# Mutations in a minibinder against TatB

The target was the bacterial preprotein translocase subunit TatB, possibly a single domain of it.

Target sequence: MVTIDARGLSCPIPVLKTKQAVKNKEKDLEIISDNNASMENILKYLRAEGYNFAVTEVEDDYIIKAKG

Starting binder sequence: SRPLQRALDRHIRAGAELVPRVDPRLVGPFERAARDAARHDPNLRRFARTATVEDVAYAATVMGLSAIARQLPPDLARQIGRVKDTLPDRHILQ

Predicted structure:
């Protein structure tokens, strides 16, 4: 499992870091996002790549768990 | 680097074709902000250590659009948001 902490990162770095992990064939991802817009862009990318995902809110963060 | 510069020129040109739909006076500020991000944004510089030049150029271009949007009233900032959505992002989805 690979954990990507995308908190404090401006669009589009969070989705591009997710793309790096996907292109490295990582099948089990956790992405931490601190805003809705970044979270939604990451989900759009993951959906396009055929990953299944679940989102949990923890305090002010979104925790995205994805399996490809 | 020359590959990054070529990618920046291409991505910035794509944005510069769309920005005038909002306000043609924003083209210069947009280009300057995008190039400034590529040179100076600390998070983008760290990302660039492992990223492709295409991803870095795309990110810098989006950051340039974000920078000018922050200076605009809400209606115009939303139009810049639509420019971001229209940029060629096939490298993300492919």
């Amino acid at each position: 499992m690979v954990t990507i902490d995308a908190r404090g990162l401006s669009c589009p770095i969070p989705v591009l870091k997710t793309k790096q992990a996907v292109k490295n064939k990582e099948k089990d991802l956790e992405i931490i996002s601190d805003n809705n817009a970044s979270m939604e862009n990451i989900l759009k990318y993951l959906r396009a790549e055929g990953y299944n995902f679940a989102v949990t809110e923890v305090e002010d963060d979104y925790i995205i768990k994805a399996k490809g | 680097s020359r590959p990054l510069q070529r990618a920046l020129d291409r991505h910035i040109r794509a944005g510069a074709e769309l920005v005038p739909r909002v306000d043609p006076r924003l083209v210069g500020p947009f280009e300057r902000a995008a190039r400034d991000a590529a040179r100076h944004d600390p998070n983008l510089r760290r990302f660039a250590r492992t990223a492709t030049v295409e991803d870095v150029a795309y990110a810098a271009t989006v950051m340039g659009l974000s920078a000018i949007a922050r200076q605009l009233p809400p209606d115009l900032a939303r139009q810049i948001g639509r420019v971001k959505d229209t940029l060629p992002d096939r490298h993300i989805l492919q």

All structures and outcomes described here were computed, and none was measured in an experiment.

## The binder's C-terminal end

The first round combined I92→L and Q94→V, and the modelled interface improved. At the end of binder helix 5, I92 had rested against target V15, L16 and Y45. Leucine concentrated on Y45, touching it and forming a backbone hydrogen bond with it. V94 kept the backbone hydrogen bond that Q94 had made to target K23, an interaction that does not require a glutamine side chain. Moving the branch point at position 92 away from the backbone may have eased the approach to Y45, but the contributions of the mutations could not be separated. Both were carried forward in the incumbent, the best design so far.

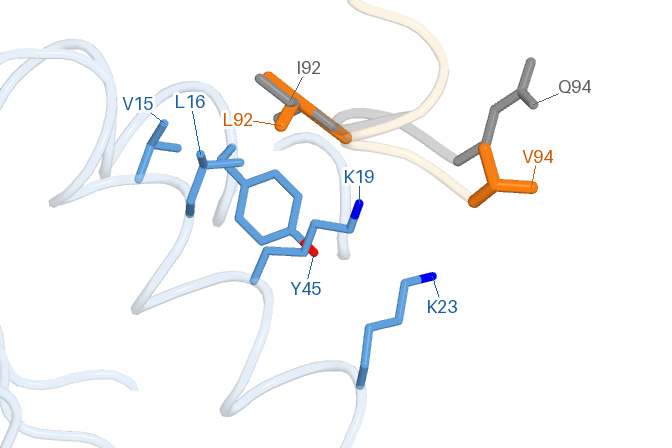
I92→L and Q94→V are shown with old side chains in gray, new ones in orange, and target V15, L16, K19, K23 and Y45 in blue. The close-ups each come from a single predicted structure, whose polar contacts are dashed; the description keeps to bonds found in a majority of the models.

## Helices 3 and 4 opposite target I13 and L16

With L44→W and D55→E, the modelled interface deteriorated sharply. In the incumbent, binder L44 in helix 3 only grazed target I13, while D55 in helix 4 lay against target L16 and formed a salt bridge with K19. The variant could not be placed on the target with confidence, so its contacts were unknown. Tryptophan adds considerable bulk and glutamate carries the charge farther out, and either could have disturbed the fit.

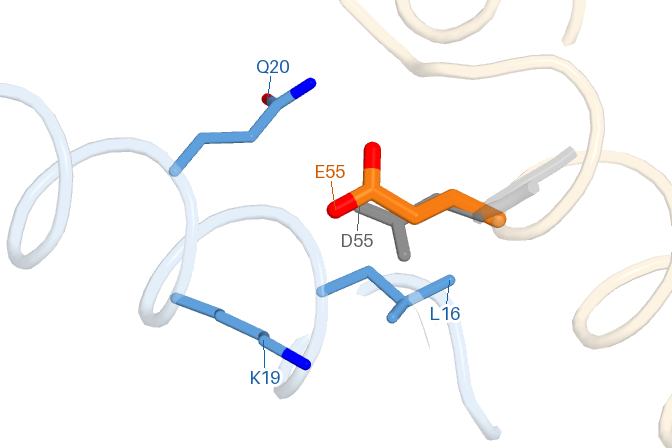
D55→E is shown with target L16, K19 and Q20.

Pairing L44→M with M63→I also caused a large deterioration. Binder M63, in helix 4, had packed against target I13, the residue that L44 brushed. No reliable binding mode emerged for the variant. Both replacements were hydrophobic, which suggested that shape mattered here as well as nonpolar character.

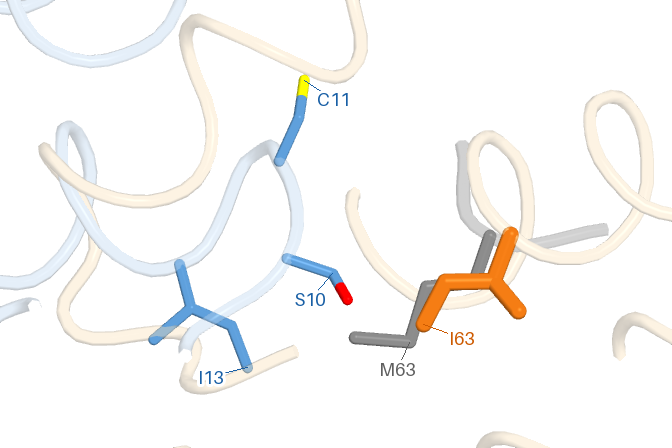
M63→I is shown laid onto the earlier design's pose, with target S10, C11 and I13.

The next round tested L44→M with M63→V, and again the modelled interface deteriorated severely. The complex was too uncertain for new contacts to be assigned. Valine, like isoleucine, branches close to the backbone and lacks methionine's flexible reach, so both may have been poor partners for target I13. However, both variants also carried L44→M, which could have accounted for either result.

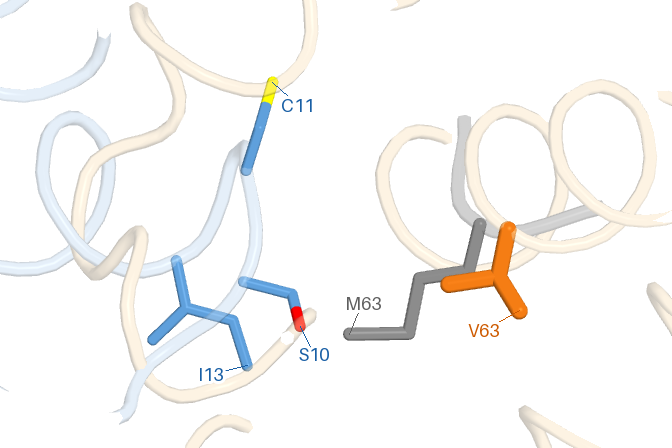
M63→V is shown laid onto the earlier design's pose, with target S10, C11 and I13.

F47→Y alone produced a large deterioration. From binder helix 3, F47 had covered target I13, L16, K17 and Q20. Tyrosine retained the contacts with I13, L16 and K17 but lost Q20, and binder R90 came close to the similarly charged target K19. This patch offers aliphatic side chains and the carbon stems of polar ones, a good match for a nonpolar ring. The added hydroxyl may have been hard to accommodate, shifting the binder into a less favorable position.

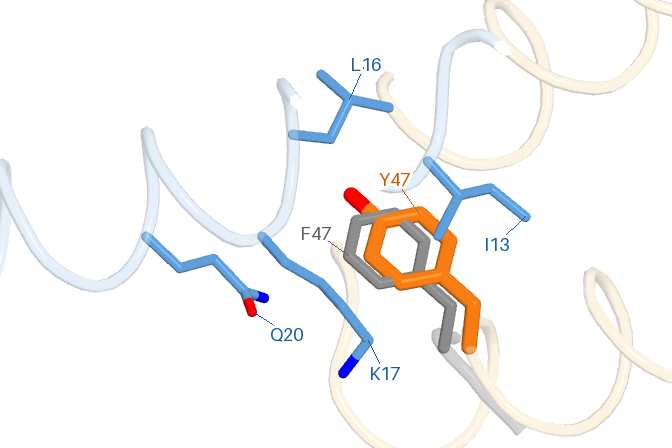
F47→Y is shown with target I13, L16, K17 and Q20.

When F47→R was combined with L93→A, the modelled interface deteriorated markedly. Binder L93, in the terminal loop, had contacted target Y45, and F47 had supplied the ring over target I13 and L16. The variant had no dependable placement. Arginine would bring a positive charge onto a hydrophobic patch beside target K17, making it a plausible cause, although this round did not isolate it from the truncation of L93.

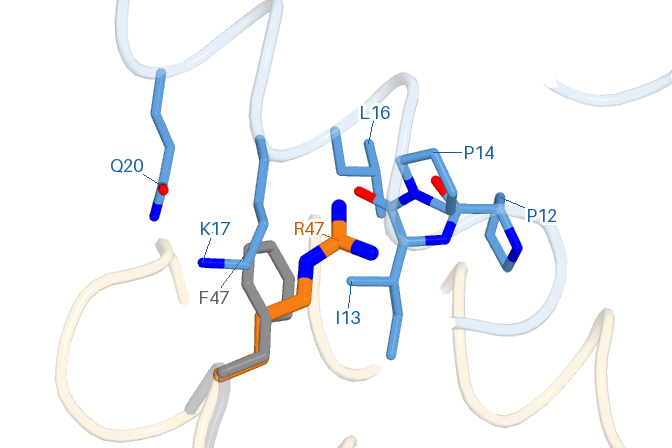
F47→R is shown laid onto the earlier design's pose, with target P12, I13, P14, L16, K17 and Q20.

A large deterioration likewise followed L44→I with F47→Y. Both binder positions had faced target I13, and with both altered the arrangement of the complex became uncertain. Since tyrosine had already been damaging alone, little could be concluded about isoleucine except that it offered no rescue. The incumbent remained the design from the first round.

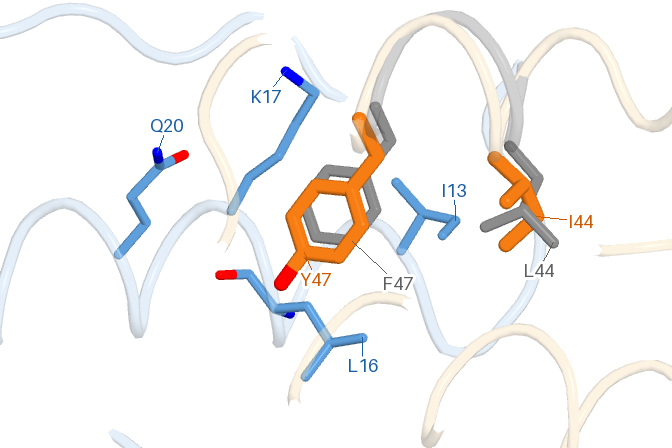
F47→Y and L44→I are shown with target I13, L16, K17 and Q20.

## The target's G8–P12 loop and the surface around target K44

G28→E together with N43→Q improved the modelled interface. Binder N43, in helix 3, had touched target L9 and hydrogen-bonded to the backbone of G8. The longer glutamine preserved these interactions and added hydrogen bonds to target S10, including its backbone. An amide suits such a loop, where backbone groups are available as partners. Binder position 28, in helix 2, made no persistent target contact before or after, although replacing glycine could have steadied that helix. Neither mutation could be given sole credit, and both entered the incumbent.

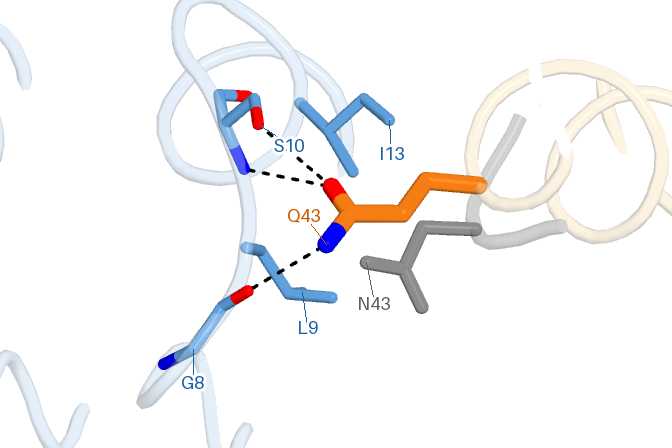
N43→Q is shown with target G8, L9, S10 and I13.

The modelled interface deteriorated greatly with L44→Y and D89→N. Binder Y44 reached target I13 only marginally, as leucine had, while neutralizing D89 in helix 5 removed its salt bridge to target K44. Elsewhere, binder F47 lost contact with target Q20, and binder V62 with target C11. These wider losses suggested that the helices had shifted, perhaps because leucine at binder position 44 helped to set their packing. The missing salt bridge offered another possible contribution.

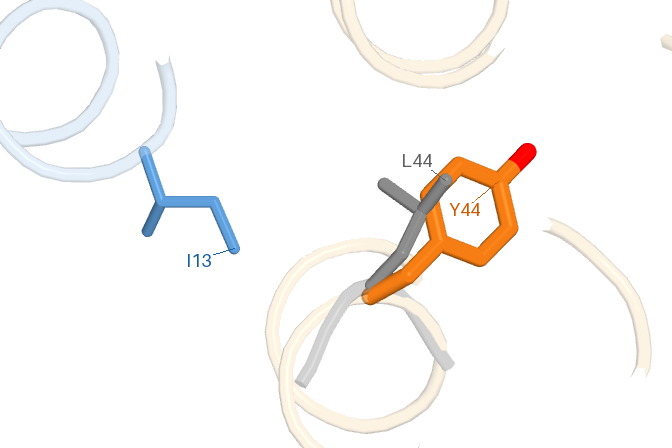
L44→Y is shown with target I13.

The single mutation A59→I led to a steep deterioration. Binder A59, in helix 4, had sat against target P12, and the isoleucine variant yielded no trustworthy complex. A methyl group allows a helix to lie close to a proline ring, and the larger, branched side chain probably did not fit that space.

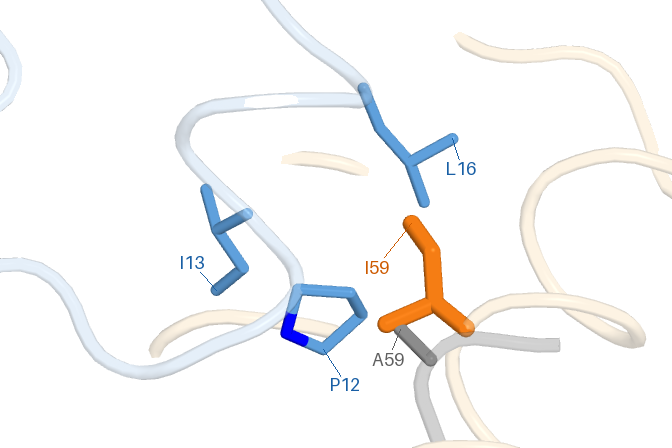
A59→I is shown with target P12, I13 and L16.

With P88→F, the modelled interface improved. The proline in binder helix 5 had made no lasting contact with the target, whereas phenylalanine lay against target V15, N41 and K44. Its ring could cover the valine and the aliphatic part of the lysine, which probably extended the buried surface. Removing proline may also have favored the helix. This isolated mutation was retained in the incumbent.

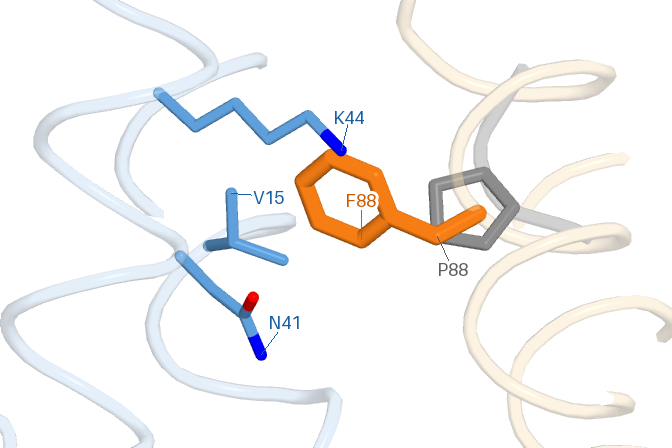
P88→F is shown with target V15, N41 and K44.

Q43→N and D89→S left the modelled interface essentially unchanged. Restoring asparagine to the binder kept the contact with target L9 and the hydrogen bond to the G8 backbone, but gave up the bonds to S10. Serine lost the salt bridge to target K44. Both polar interactions thus appeared dispensable in this background. That weakened the case for Q43 as the source of the earlier gain, and pointed toward L44→Y as the main problem in its pairing with D89→N. The incumbent kept Q43 and D89.

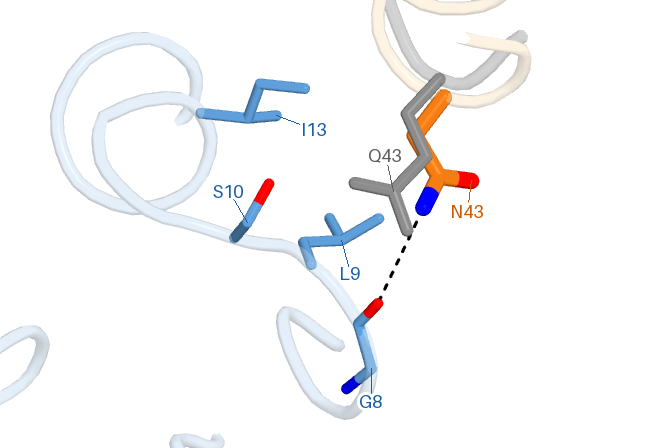
Q43→N is shown with target G8, L9, S10 and I13.

## Around target K19 and the binder's terminal loop

Introducing D55→E with L93→P made the modelled interface deteriorate. Binder D55 had contacted target L16 and K19 and paired with the charge of K19. Glutamate instead touched and hydrogen-bonded to target Q20, while binder T50 lost its own hydrogen bond to Q20. The longer acid therefore seemed to have traded a salt bridge for a partner that was already engaged. Binder L93, which by this stage lay against target K44, lost steady contact on becoming proline. Proline also restricts the backbone, so the effect could not be assigned to glutamate alone.

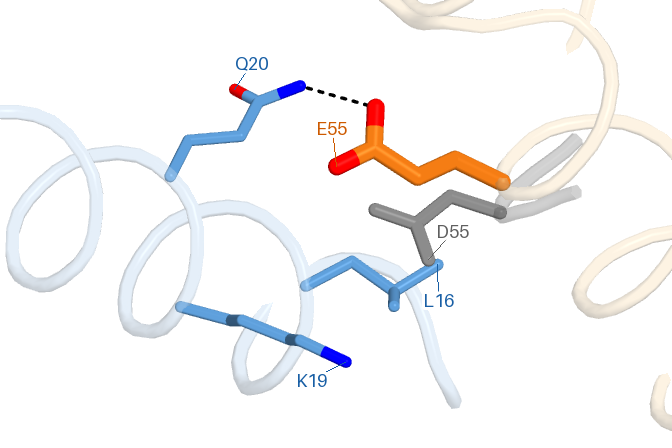
D55→E is shown with target L16, K19 and Q20.

L93→A by itself made no appreciable difference to the modelled interface. Alanine lost the contact with target K44, and binder L92 lost that with target V15, but binder V94 settled against target K44 and A48. The tail apparently compensated by rearranging. This tolerance suggested that the earlier deteriorations involving position 93 owed more to F47→R, D55→E or proline itself than to the absence of leucine. The mutation was not adopted.

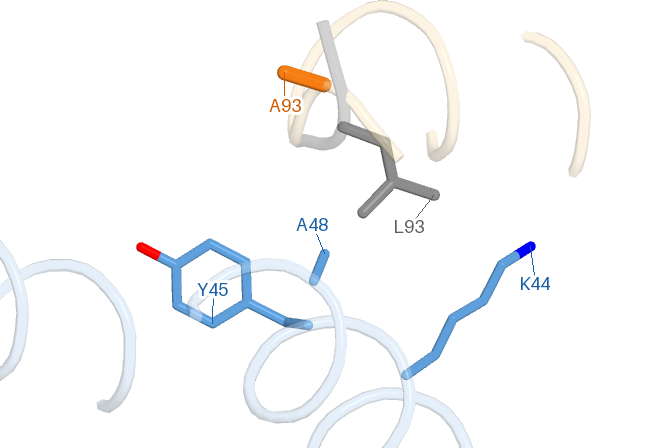
L93→A is shown with target K44, Y45 and A48.

## Helices 1 and 2 and the contacts with the target loop

P20→V and A38→N caused the modelled interface to deteriorate drastically. Neither binder residue, in helices 1 and 2 respectively, had been in steady contact with the target, yet the variant could not be positioned reliably. The contacts did not explain this result. An effect on the binder's own fold was possible, since both valine and asparagine are relatively poor helix formers.

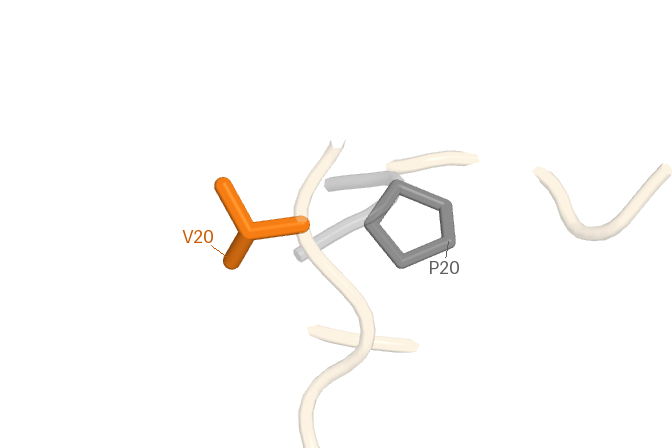
P20→V is shown, with no target residue near enough to be drawn.

After V62→A, the modelled interface was about the same. Valine in binder helix 4 had touched target C11 and P12, and alanine kept only P12, while binder L92 gained a contact with target L16. A methyl group therefore seemed adequate beside the proline, although the new contact may have offset a loss. V62 stayed in the incumbent.

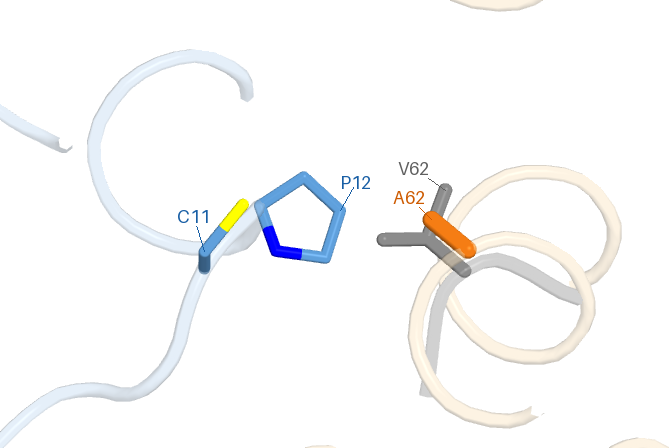
V62→A is shown with target C11 and P12.

Q43→D also had little effect on the modelled interface. Aspartate still touched target L9 but made none of glutamine's hydrogen bonds to G8 and S10, consistent with a shorter side chain that cannot act as a donor when charged. As with asparagine, losing hydrogen bonds to this loop carried no evident cost. The incumbent was unchanged.

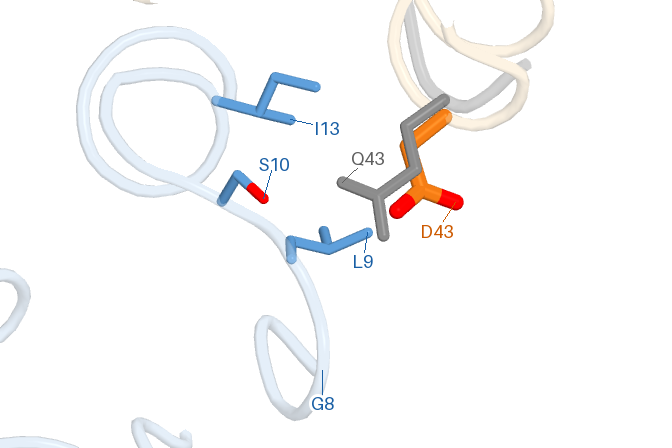
Q43→D is shown with target G8, L9, S10 and I13.

## The complete interface

The best design overall was the incumbent established by P88→F, which also carried G28→E, N43→Q, I92→L and Q94→V. Its modelled interface was greatly improved over that of the starting binder and was predicted with confidence.

Final binder sequence: SRPLQRALDRHIRAGAELVPRVDPRLVEPFERAARDAARHDPQLRRFARTATVEDVAYAATVMGLSAIARQLPPDLARQIGRVKDTLFDRHLLV

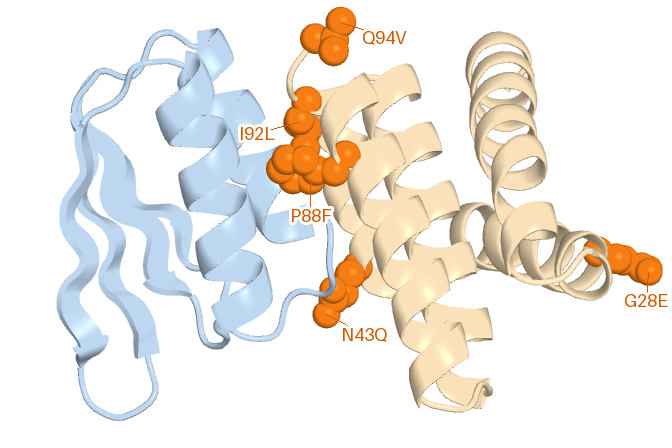
The whole final complex is shown with the target in pale blue, the binder in pale orange, and side chains that differ from the start as orange spheres.

The predictions favored close nonpolar coverage of target P12, I13, V15 and L16. On the binder, this meant phenylalanine at position 47, a small residue at 59 and an added aromatic ring at 88, supported by Y58, M63 and L92. Among the polar contacts, the favored arrangement had the short acid D55 paired with target K19 and binder T50 hydrogen-bonded to target Q20. Binder positions 43, 62, 89 and 93 were more permissive, accepting other polar residues at 43, serine at 89 and alanine at 62 and 93.

The clearest changes to avoid were a hydroxyl on the ring at binder position 47 and extra bulk at 59. On less direct evidence from paired mutations, the predictions also disfavored arginine at 47, replacing L44, branched residues at 63, glutamate at 55, proline at 93, and the combination of P20→V and A38→N away from the interface.